The target was a carrier domain-containing protein from an unclassified Streptomyces, possibly just one domain of it. Its binding site was a mostly helical surface, with aliphatic and aromatic side chains set among polar ones and acidic residues in the adjoining loops.

Target sequence: MSVSKQAFTDERAPYDEFMKELWAEVLGVEIDYDRGFLDNGGDSFRAVQIVNRVFEETGKEIDYLDVLEAQSPGALSRLLASAPSGR

Starting nanobody: QVKLQQSGGGLVQPGGSLRLSCAASESFSNLVDAGWYRQAPGNQRELVATITSGGSTSYADSVKGRFTISRDNAKNTVYLQMNNLEPGDTAVYYCNLVYREGPGLYNNYWGQGTQVTVSS

Computed backbone of the complex, before any changes:
Amino acid sequence: MSVSKQAFTDERAPYDEFMKELWAEVLGVEIDYDRGFLDNGGDSFRAVQIVNRVFEETGKEIDYLDVLEAQSPGALSRLLASAPSGR
Amino acid sequence: QVKLQQSGGGLVQPGGSLRLSCAASESFSNLVDAGWYRQAPGNQRELVATITSGGSTSYADSVKGRFTISRDNAKNTVYLQMNNLEPGDTAVYYCNLVYREGPGLYNNYWGQGTQVTVSS
């Protein structure tokens, strides 16, 4: 069902691996990490899946439009790191 | 379950105008985003315009200055005003509404599609 919460306790950047894995799972393809969500085949339905999964796994709510407009998984990971916790 | 009903498409000459409508069966009180997408034969679907619940708009470069997205909360309806239409605007247009139904519980809904054909 979900990405393990243990993934973001890694001493590396806390959300980079989480976001890469999430994009790969939701989009169902090999991700070009230098391309945006839409360029990797994303759409409205999958962006909804991303925001819902982010909240479920991290307790943080990110803006749906930020997912659609994300220029890389890393950019979205950094935005998530700066987002206030809803926990 | 939100249902969307689109209207307003059709055939128009280059330089003409059309207004697309997308009426929702549910109030916009929980709407966070609305958008219009289009897909021409042989092409990938592309995002055309979005409007957030706060009223911020965004447009594809190919339609900036010609298309305007708007919404009427009282009628639960989103519009796309298309001016100075070009043959390259020929496509099936789809509205998409995103509702926030709880923390981390977003759902999106698609209209049935409407054909816009720009032909001289």
């Amino acid at each position: 069902m979900s990405v393990s919460k243990q993934a973001f306790t890694d001493e590396r950047a806390p959300y980079d691996e989480f976001m890469k894995e999430l994009w790969a799972e939701v989009l169902g393809v090999e991700i070009d990490y230098d391309r945006g969500f839409l360029d990797n085949g994303g759409d409205s339905f999958r962006a909804v899946q991303i925001v819902n999964r982010v909240f479920e796994e991290t307790g943080k709510e990110i803006d749906y439009l930020d997912v659609l407009e994300a220029q890389s998984p890393g950019a979205l990971s950094r935005l998530l790191a700066s987002a206030p916790s809803g926990r | 379950q939100v249902k969307l009903q689109q209207s307003g498409g059709g055939l128009v000459q280059p330089g003409g105008s059309l207004r697309l409508s997308c009426a929702a069966s549910e109030s916009f009180s929980n709407l966070v985003d609305a958008g219009w997408y289009r897909q021409a034969p042989g092409n990938q679907r592309e995002l055309v315009a979005t409007i957030t619940s706060g009223g911020s708009t965004s447009y594809a470069d190919s339609v900036k200055g010609r298309f305007t997205i708007s919404r009427d909360n009282a009628k639960n309806t989103v519009y796309l005003q298309m001016n100075n239409l070009e043959p390259g605007d020929t496509a099936v247009y789809y509205c998409n509404l995103v509702y926030r139904e709880g923390p981390g519980l977003y759902n999106n809904y698609w209209g049935q599609g409407t054909q816009v054909t720009v032909s001289s």

None of these binders was made or tested, so all structures and binding effects are predictions. Residues are numbered sequentially along each chain, without an antibody numbering scheme. Every swap was made in the nanobody, and each trial was built on and compared with the reference, the best design up to that point.

The first trial, Asn96→Ser/Val98→Thr, changed CDR3, the third binding loop. Asn96 had hydrogen-bonded to the target's Ser44, while Val98 rested against its Val48 and Tyr64. The pair was predicted to destabilize the complex. No reliable binding pose emerged. A shorter reach at 96 or a hydroxyl in a nonpolar spot at 98 could have been responsible.

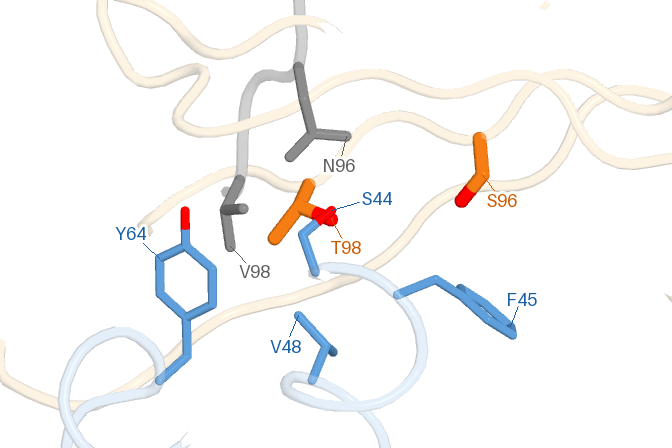
Asn96→Ser/Val98→Thr, with old side chains in gray, new ones in orange, and target residues Ser44, Phe45, Val48 and Tyr64 in blue. Each close-up shows one of several predicted models, with close polar atoms joined by dashes; the discussion ignores those that don't recur across predictions.

Next came Tyr106→His, also in CDR3. The tyrosine lay against the target's Val48, Val51 and Asn52, hydrogen-bonding to Glu61 and, through its backbone, to Asn52. Histidine was predicted to destabilize the complex. The variant could not be placed with confidence, but a smaller, more polar ring would plausibly cover the valines less well.

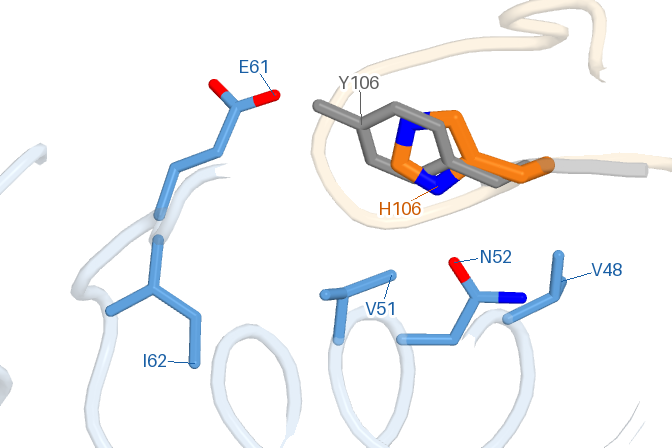
Tyr106→His laid onto the earlier design's pose, beside target Val48, Val51, Asn52, Glu61 and Ile62.

The third trial, Asn96→Asp, put a negative charge on the side chain that bonded to target Ser44. This swap was predicted to stabilize the complex, and the variant became the reference. Asp96 kept the hydrogen bond, and the binder's Asn108 gained one to the same serine. Aspartate has nearly the shape of asparagine, so it may have offered a stronger acceptor without disturbing the fit.

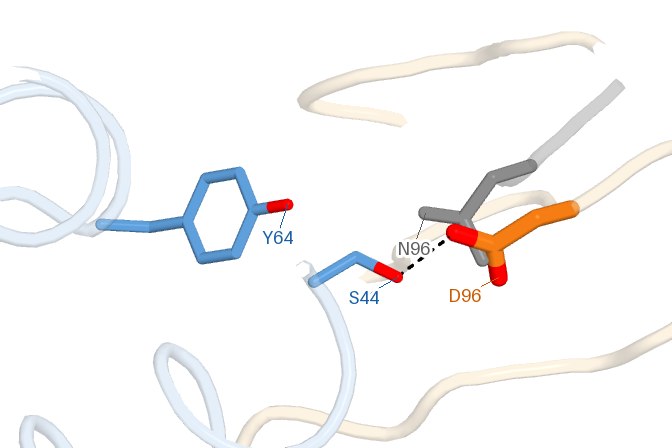
Asn96→Asp with target Ser44 and Tyr64.

Leu105→Met/Tyr106→Gln altered neighbors in CDR3. Leu105 only grazed target Asn52, whereas Tyr106 now contacted the target's Val48, Val51 and Tyr64 and retained its backbone bond to Asn52. The prediction was a strongly destabilized complex. The pose was uncertain, and although losing the aromatic ring seemed the likelier cause, methionine could have contributed.

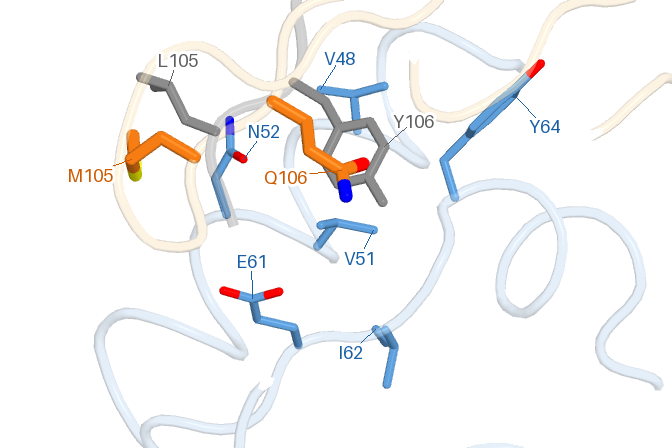
Leu105→Met/Tyr106→Gln among target Val48, Val51, Asn52, Glu61, Ile62 and Tyr64.

In CDR1, Val32→Ile added a carbon to a side chain that leaned on target Tyr64. It was predicted to destabilize the complex. Isoleucine touched the same tyrosine, so the contacts did not explain the loss.

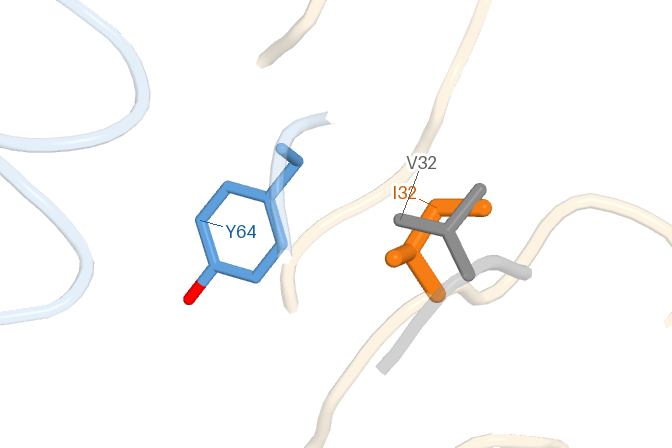
Val32→Ile next to target Tyr64.

Asp33→Leu/Pro103→Ile spanned CDR1 and CDR3. Asp33 had both touched and hydrogen-bonded to target Tyr64, and Pro103 sat against target Phe55. Together the swaps were predicted to destabilize the complex severely. No dependable pose was found. Leucine may have fitted poorly, or the loop may have accommodated a branched isoleucine badly, but the trial could not separate these possibilities.

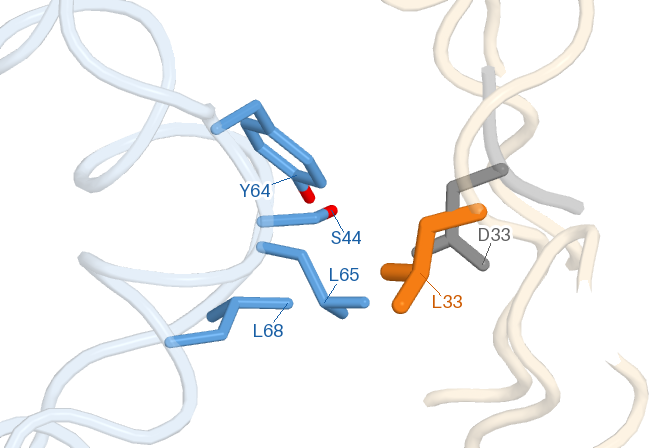
Asp33→Leu with target Ser44, Tyr64, Leu65 and Leu68.

The seventh trial was Asp96→Tyr/Gly104→Ile. Asp96 bonded to target Ser44, while Gly104, further along CDR3, brushed the target's Asn52, Phe55 and Glu61. A large destabilization was predicted. The new contacts could not be assigned, though both swaps added considerable bulk and either might have crowded the interface.

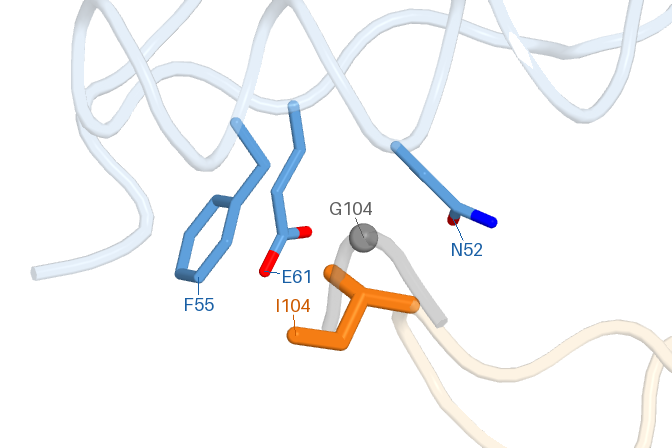
Gly104→Ile near target Asn52, Phe55 and Glu61.

Gly104→Thr then changed only the glycine, with its faint contacts to target Asn52, Phe55 and Glu61. This was predicted to destabilize the complex greatly, and it left the pose unresolved. Glycine permits backbone angles and close approaches that other residues resist, so it may have mattered to the loop's shape despite touching so little.

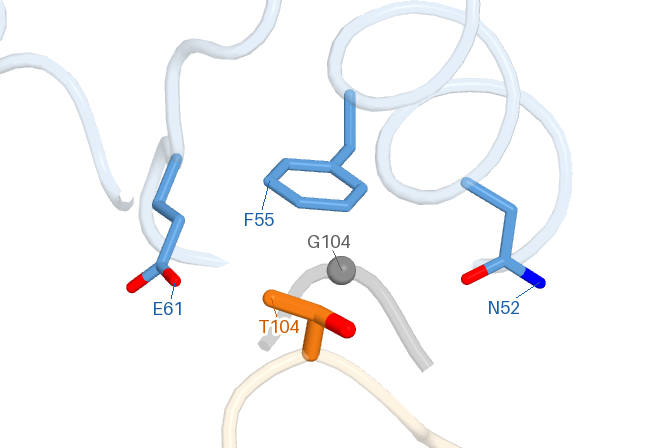
Gly104→Thr near target Asn52, Phe55 and Glu61.

Asp33→Ala/Asp96→Asn removed the carboxylates that bonded to target Tyr64 and Ser44, respectively. Predicted stability was about unchanged, and the reference stayed. Ala33 still touched Tyr64 without the hydrogen bond, and Asn96 bonded to Ser44. The binder's Tyr37 traded its bond to Ser44 for simple packing, its Asn108 bonded to that serine's backbone, and its Tyr106 met target Glu61. Since undoing the earlier gain at 96 had no net cost, alanine may have compensated, suggesting that position 33 did not need an acid.

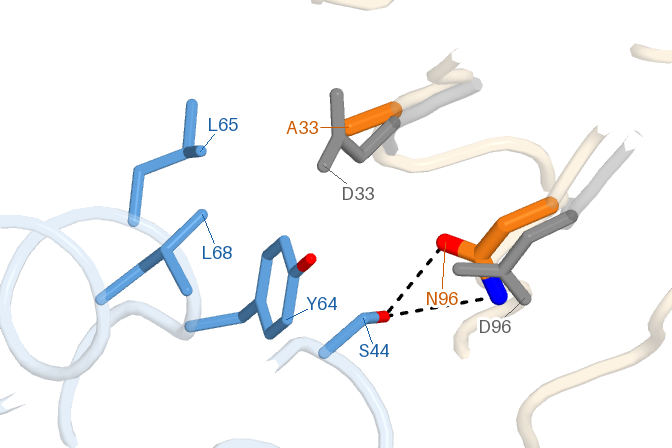
Asp33→Ala/Asp96→Asn with target Ser44, Tyr64, Leu65 and Leu68.

Near the end of CDR3, Asn108→Met replaced an amide that bonded to target Ser44 and lay against Phe45 and Val48 on the same helix. The swap was predicted to leave the complex about as stable as before and was not kept. Methionine made packing contacts with the target's Ser44 and Phe45, which perhaps offset the missing hydrogen bond.

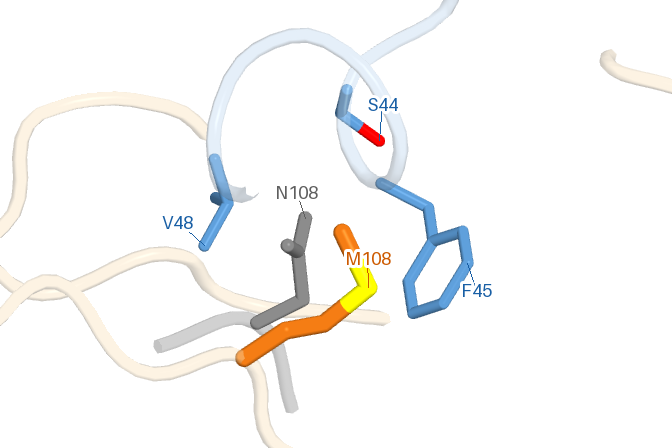
Asn108→Met beside target Ser44, Phe45 and Val48.

Val98→Leu lengthened the side chain nestled against target Val48 and Tyr64. The complex was predicted to be sharply destabilized. There was no trustworthy pose to inspect, but because leucine is also hydrophobic, the likely problem was its size or shape in a snug space.

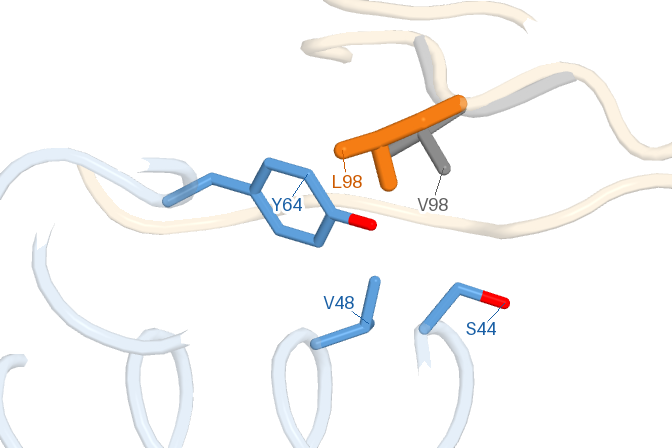
Val98→Leu laid onto the earlier design's pose, with target Ser44, Val48 and Tyr64.

In the twelfth trial, Asp96→Pro/Arg100→Leu replaced the partner of target Ser44 and a CDR3 arginine that formed a salt bridge with target Glu61. The combination was predicted to destabilize the complex heavily. The binding arrangement remained unclear. Neither new side chain could make its predecessor's polar interaction, and proline may also have strained the backbone.

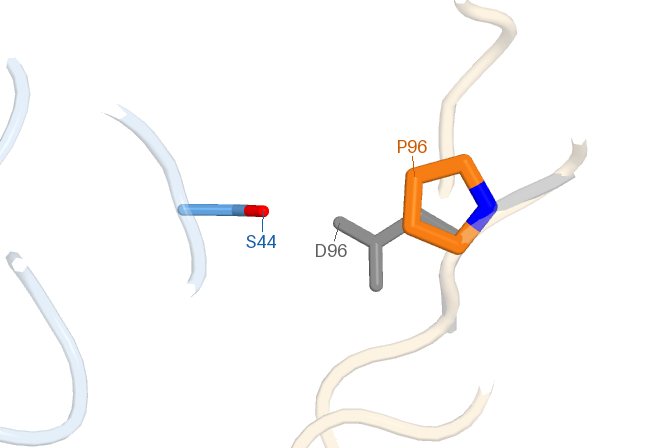
Asp96→Pro laid onto the earlier design's pose, beside target Ser44.

Leu105→Ile/Tyr106→Phe returned to the leucine that skimmed target Asn52 and the tyrosine that covered the target's Val48, Val51 and Tyr64. These swaps were predicted to destabilize the complex by a wide margin. No convincing pose resulted, even with an aromatic ring retained. The tyrosine hydroxyl may have mattered, or isoleucine's branching close to the backbone may have distorted the loop.

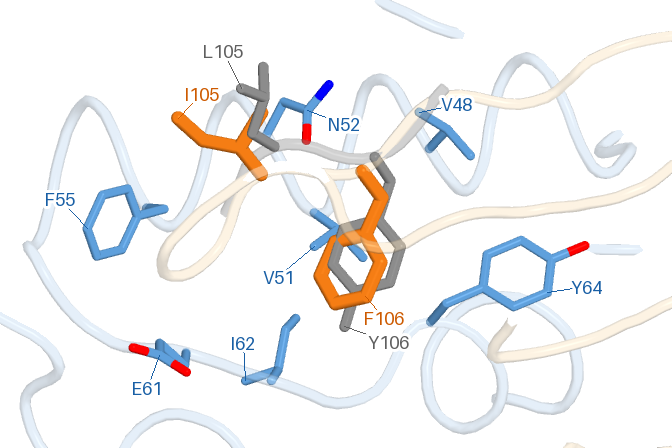
Leu105→Ile/Tyr106→Phe among target Val48, Val51, Asn52, Phe55, Glu61, Ile62 and Tyr64.

Arg100→Leu was next made alone, removing the positive charge paired with target Glu61. It was predicted to destabilize the complex. Leucine found no lasting contact with the target, and the binder's Asn108 lost its bond to target Ser44. The missing salt bridge was the simplest explanation.

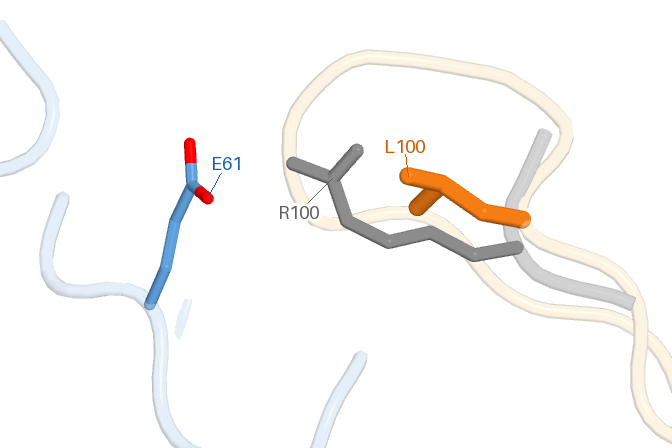
Arg100→Leu with target Glu61.

Gly104→His placed a ring where glycine had lightly met the target's Asn52, Phe55 and Glu61. Strong destabilization of the complex was predicted, with no well-defined pose. Histidine lacks the branching near the backbone shared by threonine and isoleucine, so the results together suggested that this position had little tolerance for a side chain.

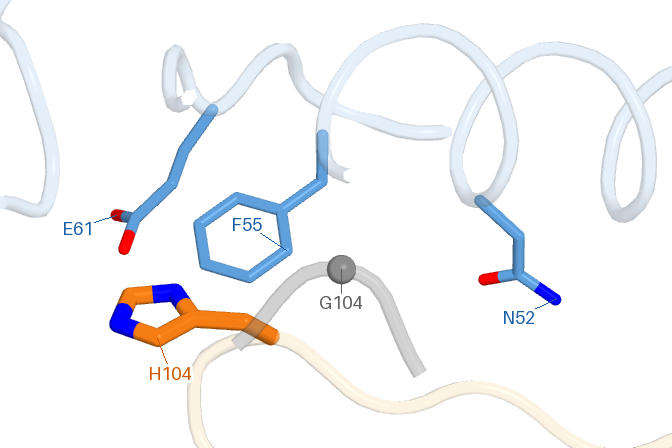
Gly104→His near target Asn52, Phe55 and Glu61.

Ser58→Thr/Pro103→Phe changed a CDR2 serine with no persistent target contact and the proline resting on target Phe55. The pair was predicted to stabilize the complex, and both swaps entered the reference. Thr58 also made no regular contact, but Phe103 reached beyond Phe55 to the target's Glu61, Ser85 and Gly86, while the binder's Leu105 settled against Phe55. The broad aromatic face was a plausible source of the gain, although neither swap was tried alone.

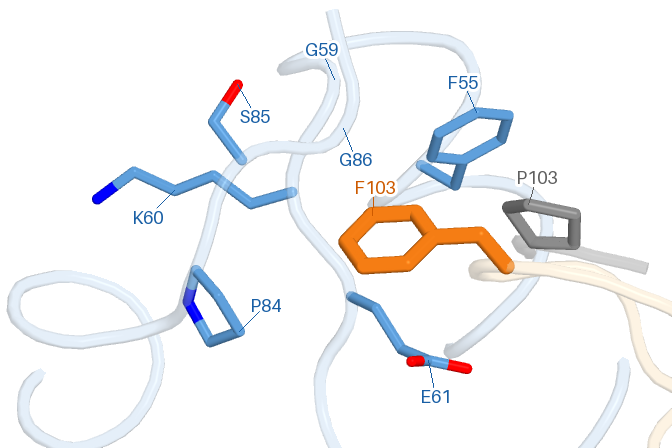
Pro103→Phe with target Phe55, Gly59, Lys60, Glu61, Pro84, Ser85 and Gly86.

On that reference, Asp33→His/Arg100→Thr replaced the hydrogen-bond partner of target Tyr64 and the salt-bridge partner of target Glu61. The complex was predicted to be greatly destabilized. His33 preserved the interactions with Tyr64 and reached target Leu68, and the binder's Leu105 met target Asn52. However, Thr100 held no stable contact, and the binder's Phe103 lost the target's Glu61, Ser85 and Gly86. Losing arginine may have loosened CDR3, though a cost from histidine could not be excluded.

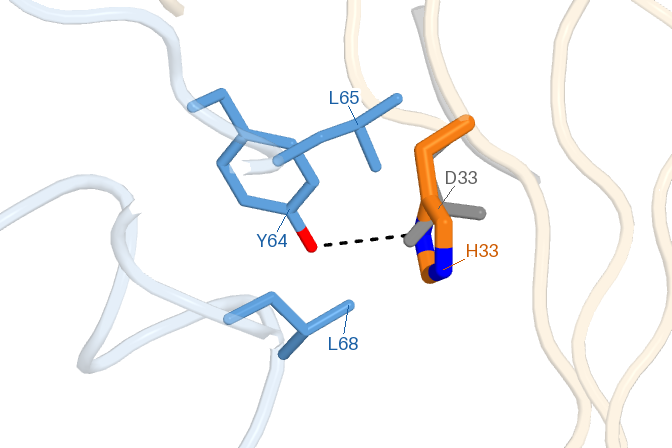
Asp33→His beside target Tyr64, Leu65 and Leu68.

Asp96→Ser/Asn108→Trp changed residues that both bonded to target Ser44, with Asn108 also touching the target's Phe45 and Val48. This was predicted to destabilize the complex substantially. Ser96 had no consistent partner, Trp108 lay on Ser44 and Phe45 without a hydrogen bond, and the binder's Tyr106 lost target Val48 while gaining contact with Glu61. The lost bonds, crowding by tryptophan, or both could have accounted for it.

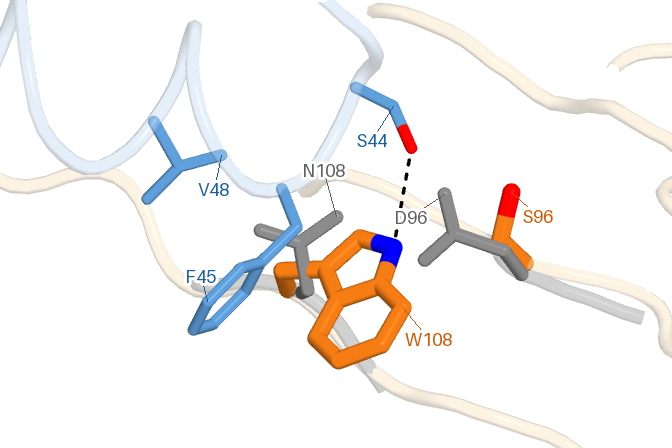
Asp96→Ser/Asn108→Trp with target Ser44, Phe45 and Val48.

Asp33→Trp put a large aromatic side chain in place of the acid that touched and bonded to target Tyr64. The swap was predicted to stabilize the complex strongly and was kept. Trp33 spread across the target's Ser44, Tyr64, Leu65 and Leu68. Covering this largely hydrophobic patch probably outweighed the loss of the hydrogen bond to Tyr64 and of the one between the binder's Asn108 and target Ser44.

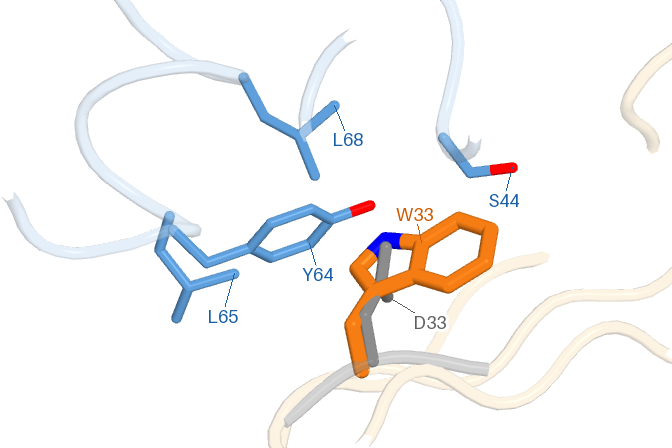
Asp33→Trp with target Ser44, Tyr64, Leu65 and Leu68.

That variant was the best design overall. It carried Asp33→Trp/Ser58→Thr/Asn96→Asp/Pro103→Phe, had a confidently modelled interface, and was predicted to form a far more stable complex than the starting nanobody.

Final sequence: QVKLQQSGGGLVQPGGSLRLSCAASESFSNLVWAGWYRQAPGNQRELVATITSGGSTTYADSVKGRFTISRDNAKNTVYLQMNNLEPGDTAVYYCDLVYREGFGLYNNYWGQGTQVTVSS

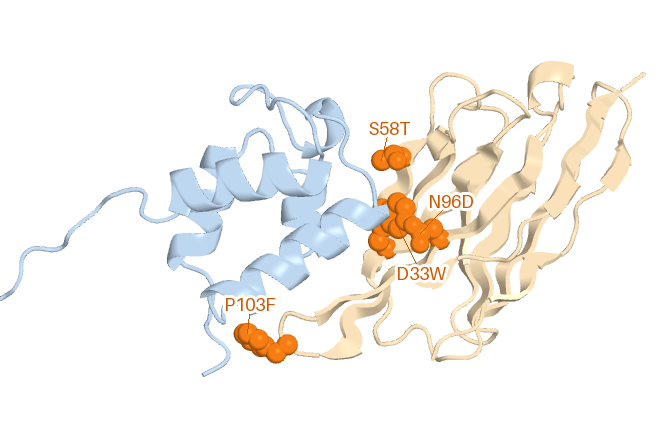
The whole final complex, with the target in pale blue, the binder in pale orange, and side chains that differ from the start as orange spheres.

For this target, the predictions favored a binder that laid aromatic side chains over the exposed hydrophobic patches. Trp33 covered the target's Tyr64, Leu65 and Leu68, and Tyr106 covered its Val48, Val51 and Tyr64 while bonding to Asn52 and Glu61. Phe103, which arrived together with Thr58, lay on target Phe55 and the stretch from Pro84 to Gly86. Polar partners completed the interface: the binder's Asp96 and framework Tyr37 for target Ser44, its Arg100 for target Glu61, and its framework Arg45 for target Asp43.

Elsewhere in the binder, the predictions favored staying small, with valine at 32 and 98 and glycine at 104, while position 108 accepted either asparagine or methionine. They argued against enlarging those small residues, replacing Tyr106, removing the charge at 100, or giving up the hydrogen bond from 96, although that last change was only seen alongside other swaps. Added bulk appeared to help where there was uncovered target surface within reach, whereas at the valines even one extra carbon was predicted to destabilize the complex.